The target is a DUF4375 domain-containing protein from Geobacteraceae, possibly just one domain of it.

Target sequence: MGVMRDVDIIWEELLDAFENRDPELVYLLDRLSGEIYLVPADYDDEGFWQEVAENSDQYLSIPGFDYEQERLLLYQFIQEIDNPHLRDMLTRAYAGKLPYGKVEEILSFYPDEMDHLEALRESHLSERIKRWLEEHDIFESDIL

Starting nanobody, numbered sequentially along the chain: EVQLVESGGGLVQAGGSLRLSCVASGIITNLVLMAWYRQPPGNERDWVATIVGEYTYYADSVKGRFTVSRDNAKNTLYLQMNSLEPEDTATYYCWDNTNGIWGQGTLVTVSS

Predicted structure:
């Protein structure tokens, strides 16, 4: 419930936190200070975790990388490809079928399509962060 | 989006055991920090235990008696409660800190 208007949260730190793939690390946003803390999940201090729990409106854990949403984004991207031979190759790679084991490996030969995928990933990530912020009543004016 | 549904509450005699479940459903699968809280009748909600990744942390009042565990394949958080005392009587809530979501609660009554 604190004063949100004077909080400065750094956008680049939010990007790092939302792309976290390490389950041994937790990013915590302190919405009163605007600081994002990187805390080991095994931090052996029950007083710390009690503080977080008793101040659950203040300390927010950031969800990290969303593998399911990435999977869905790739599926949609592949369905929108106009080149039917490329679409077939990517569909097989997406399903894990040989000989096209990785979507990114195939796309390295199609730079325009790779650029499009990266733009979609950036847009998706930005939307995901903004939605999370809105769900927690964190305003765009608080983001640097 | 994410919904939390607790179950497993009921009436139990002092010294008994119960296992509570909290099933998370919805689109979001990245549950970073979850916790159990309880609200005794006529009192404020109290912290019971937290799970972060595979690591668990407990309030002093429940250490050694309660155990939190998680089954990621089922998106289910468990609270095993042993050696129950009348003071453990409360509505128990599951909390997803990452998404700011509470479950509906499940009532545990421990009779003397």

All the structures and binding outcomes that follow come from computation, and none has been measured.

## Step 1: V52A/Y57W

We begin with V52A/Y57W in the binder's CDR2, and computed binding goes down sharply. Binder V52 normally nestles against target V26, A41 and W49. Binder Y57 hydrogen-bonds to the backbone of target A41 and Y43 while leaning on E46 and W49. Alanine would underfill the first site, and tryptophan brings bulk without a hydroxyl to the second. The variant has no reliable pose, so we cannot apportion the blame.

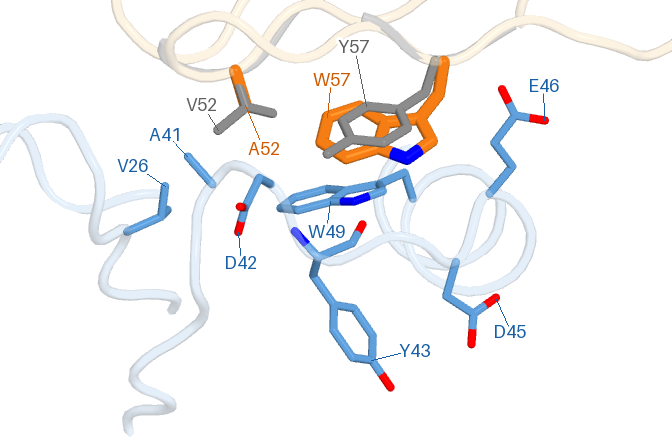
Y57W/V52A laid onto the earlier pose near target V26, A41, Y43, E46 and W49, with old side chains gray, new ones orange and target residues blue. Here and below, any dashes link polar atoms that lie close in one sampled model; a bond that most other predictions lack is treated as absent in the text.

## Step 2: Y57N/N97R

Y57N/N97R makes a much poorer predicted binder, again without a trustworthy pose. The original N97, in CDR3, hydrogen-bonds to the backbone of a target strand at Y59 and S61, and to the S61 side chain. Arginine may be too long for that close fit, while asparagine at 57 may fall short of the tyrosine's partners.

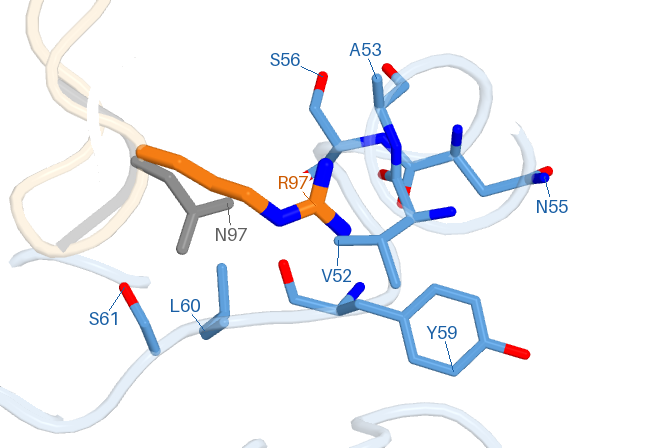
N97R laid onto the earlier pose beside target S56, Y59, L60 and S61.

## Step 3: Y57F

On its own, Y57F is expected to hurt. Removing the hydroxyl ends the bonds to the target backbone at A41 and Y43, and the ring now lies along the helix at E46, W49, Q50 and A53. The pose shifts: binder Y55 gains a hydrogen bond to target D44, but binder N30 loses its bonds to the P63 and F65 backbone. The hydroxyl seems to help hold this design in position.

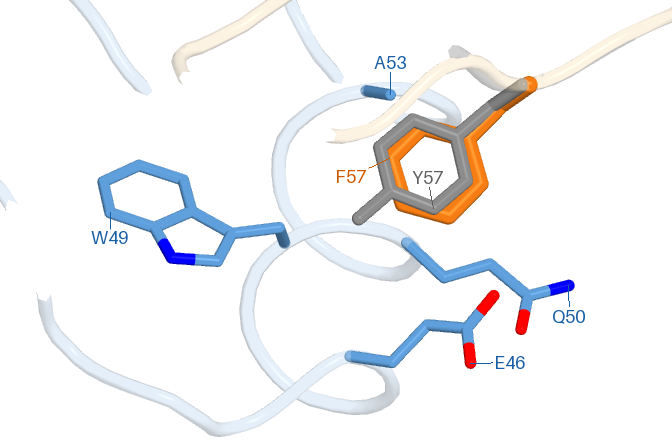
Y57F near target E46, W49, Q50 and A53, with the old binder laid onto the new pose.

## Step 4: N30F/V52L

With N30F/V52L, the design ranks far lower. Phenylalanine cannot supply the side-chain hydrogen bonds that N30, in CDR1, offers the target loop at P63 and F65. Leucine may crowd the spot against target V26, A41 and W49. No dependable pose emerges to test either idea.

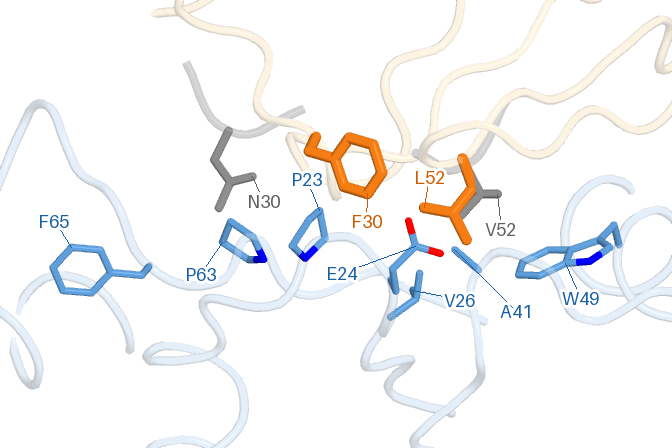
N30F/V52L laid onto the earlier pose, with target V26, A41, W49, P63 and F65.

## Step 5: V52M

V52M is expected to reduce affinity greatly, and its placement on the target is uncertain. This time we can blame a single mutation. Methionine is hydrophobic like valine, but longer and more flexible, which suggests that the patch at target V26, A41 and W49 selects for shape as well.

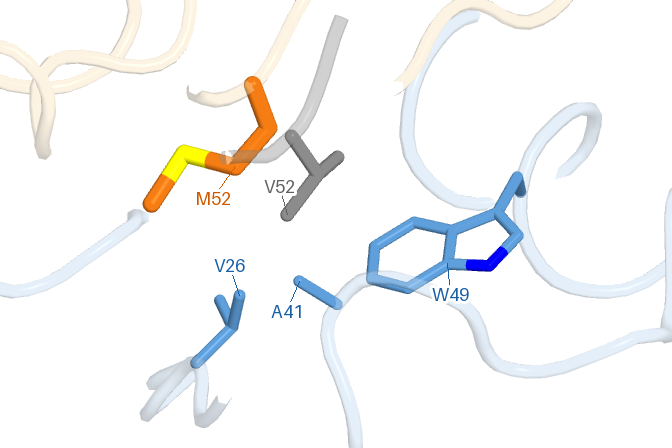
V52M with target V26, A41 and W49.

## Step 6: Y57K/Y58R

Computed binding goes down with Y57K/Y58R. Lysine keeps a hydrogen bond to the target's Y43 backbone and contact with W49, but loses A41 and E46. The binder backbone at 58 had bonded to target E46, which the arginine now only grazes. Positive charge might seem a natural match for this acidic region, yet neither new residue forms a salt bridge.

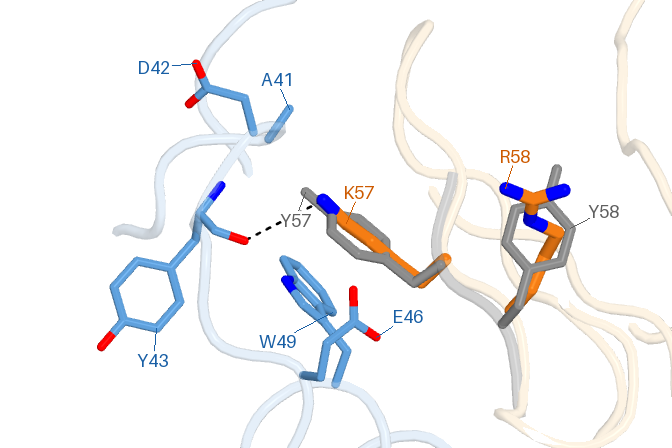
Y57K/Y58R beside target A41, D42, Y43, E46 and W49.

## Step 7: N30A/Y57F

N30A/Y57F ranks far lower than the current lead, still our starting design. The pose shifts, and F57 settles along the target helix as in step 3. Alanine at 30 makes no lasting contact, and framework Y37 loses its bond to the target's A53 backbone. The drop exceeds that of Y57F alone, so N30 probably contributes even after the shift, perhaps by resting against target P63.

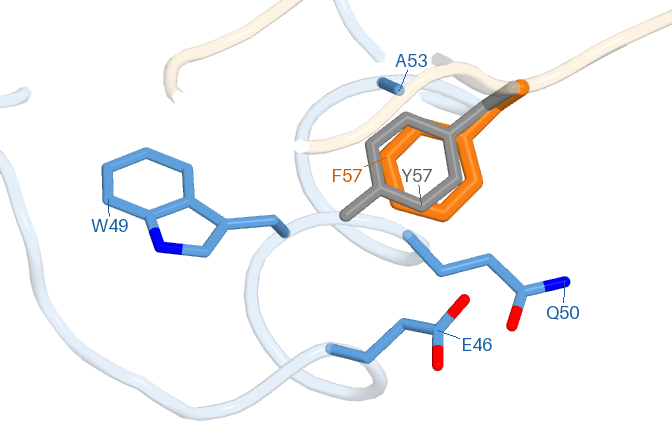
Y57F with target E46, W49, Q50 and A53, the old binder laid onto the new pose.

## Step 8: Y55T/T98S

Y55T/T98S is a far poorer predicted binder and finds no convincing pose. In the current lead, Y55 of CDR2 hydrogen-bonds to target E24 and covers A41 and D42, a span threonine is unlikely to match. T98, in CDR3, bonds through its backbone to target S61, W132 and H136, and its side chain meets S61 and P63. Serine keeps the hydroxyl but drops the methyl. Either loss could matter.

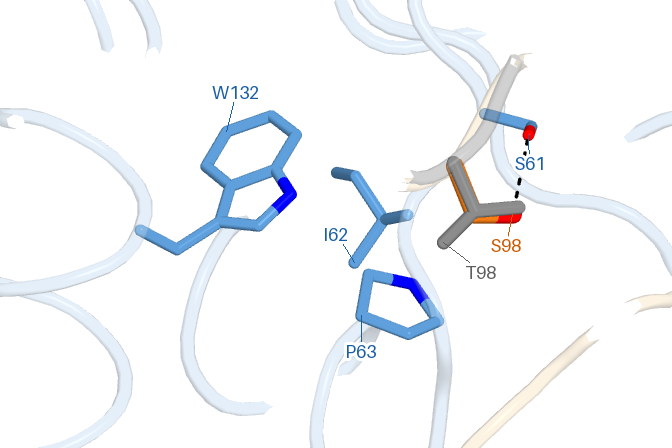
T98S beside target S61, I62, P63 and W132.

## Step 9: L33M/G53R

L33M/G53R is expected to enhance affinity. Glycine at 53, in CDR2, had no stable contact, whereas arginine reaches the backbone of target P23 and L25 with hydrogen bonds and lies against P23 and A41. In CDR1, methionine at 33 trades target W49 for target V52 and keeps S61. The bond from binder Y58 to target E46 disappears. Arginine's new grip is a plausible source of the gain, though neither mutation is tested alone. Both go into the current lead.

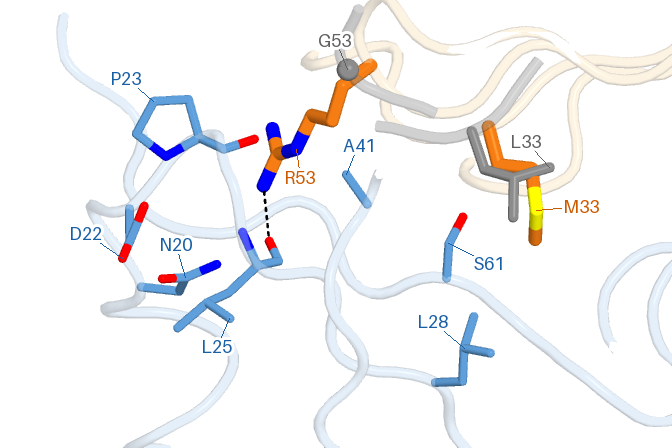
L33M/G53R with target D22, P23, L25, A41 and S61.

## Step 10: T29F/W95Q

Add T29F/W95Q, and computed binding goes up. In CDR3, W95 simply rested against target S56, while glutamine hydrogen-bonds to it, and binder N97 gains a bond to the S56 backbone. A polar partner may suit this serine better. In CDR1, T29 had no regular contact, and phenylalanine only brushes target P63. We cannot divide the credit, and both mutations carry forward.

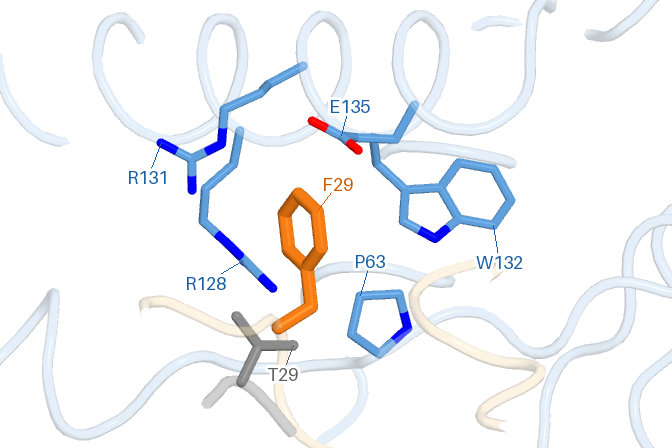
T29F near target P63, R131, W132 and E135.

## Step 11: L31I

L31I, in CDR1, gives a better predicted binder and joins the current lead. Neither leucine nor isoleucine maintains contact with the target, so direct contacts do not explain the result. Isoleucine branches closer to the backbone and might influence the loop's shape, but that is conjecture.

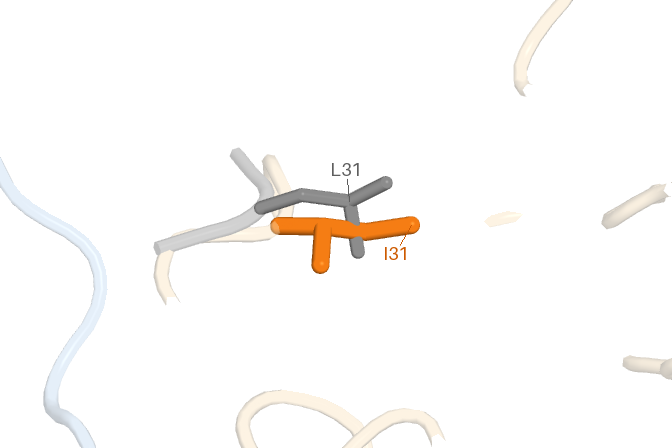
L31I, with no target residue close enough to be drawn.

## Step 12: V32Q/Y57I

V32Q/Y57I leaves computed binding about level. Glutamine at 32, in CDR1, retains target S61 and P63 but lets go of V26. Y57 by now hydrogen-bonds to target W49 and the A41 backbone, and isoleucine keeps only nonpolar contact with W49. Meanwhile, binder R53 picks up target V26 and a bond to the D22 backbone, which may compensate. Tyrosine at 57 thus looks replaceable in this setting, but the current lead stays as it is.

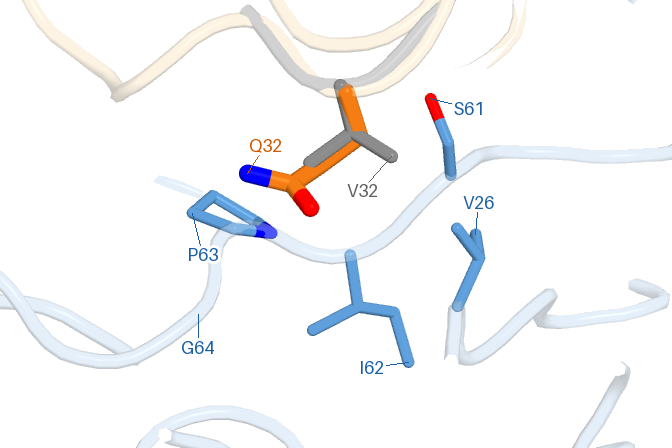
V32Q beside target V26, S61 and P63.

## Step 13: V52Y

V52Y is expected to hurt badly. The binder's valine sits against target A41 and W49, whereas tyrosine meets V26 instead and the pose shifts. Binder F29, which in the current lead lies against target P63, R131 and W132, loses them all. As with methionine, a larger side chain seems not to fit, and here the disturbance reaches another loop.

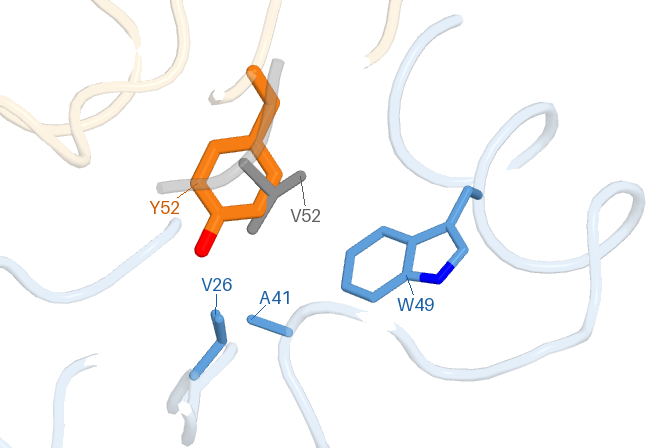
V52Y with target V26, A41 and W49.

## Step 14: R53F/Y55L

For R53F/Y55L, computed binding falls steeply. Gone are the arginine's hydrogen bonds to the target's P23 and L25 backbone and the tyrosine's bond to E24. In a shifted pose, F53 contacts target V26, A41 and W49, while L55 touches W49. The framework gains bonds to the target helix, but binder F29 is again dislodged. This edge of the site appears to need polar partners, although the two mutations are not separated.

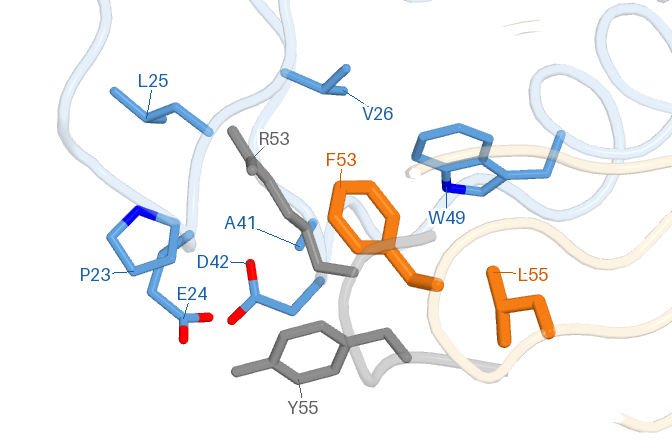
R53F/Y55L with target P23, E24, L25, V26, A41 and W49.

## Step 15: F29L/M33F

F29L/M33F ranks lower and is not kept. Leucine gives up the ring's contacts with target P63, R131 and W132, and merely skims D66. Phenylalanine at 33 gains target W49 and A53 and keeps target V52, but leaves S61. Losing the aromatic contact at 29 is one plausible cause, and extra bulk at 33 is another.

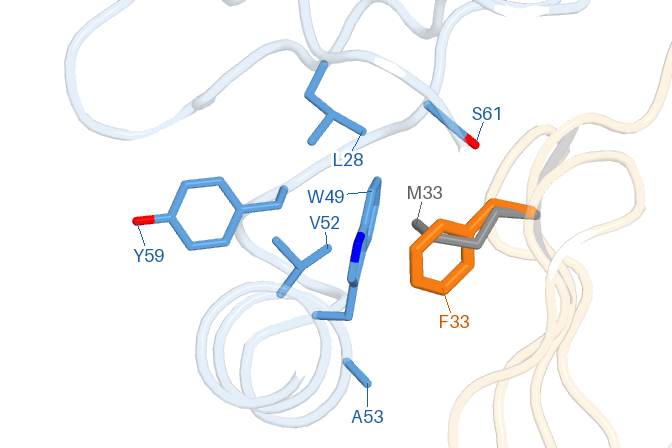
M33F beside target W49, V52, A53 and S61.

## What this target wants

The best design overall is the lead from step 11, carrying T29F/L31I/L33M/G53R/W95Q. It is a far better predicted binder than the start, and its interface is modelled with confidence.

Final sequence: EVQLVESGGGLVQAGGSLRLSCVASGIIFNIVMMAWYRQPPGNERDWVATIVREYTYYADSVKGRFTVSRDNAKNTLYLQMNSLEPEDTATYYCQDNTNGIWGQGTLVTVSS

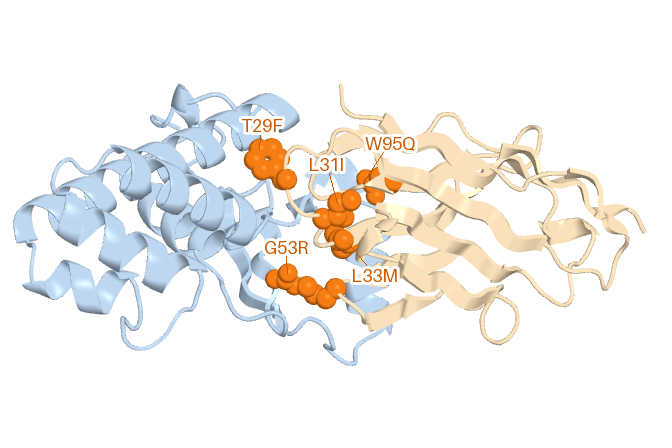
The whole final complex, with the target pale blue, the binder pale orange and side chains that differ from the start as orange spheres.

In CDR2, the predictions favor a compact valine at 52 against target A41 and W49. Around it they favor side chains that can both cover surface and hydrogen-bond: arginine at 53 for the target's P23 and L25 backbone, and tyrosine at 55 for E24. Tyrosine also suits 57, though isoleucine is tolerated alongside V32Q once R53 is present.

In CDR1, they favor an aromatic ring at 29 against target P63, R131 and W132, with N30 retained, isoleucine at 31 and flexible methionine at 33. In CDR3, they favor neutral polar residues, Q95, N97 and T98, bonding to the target from S56 to S61. Many of these preferences rest on paired mutations and are correspondingly less certain. Framework Y37, W47 and K63, never varied, hold the target helix at E46, Q50 and A53.

The predictions argue against enlarging position 52, stripping the polar groups from 53 and 55 together, and placing positive charges at 57 and 58 just because the nearby target surface is acidic.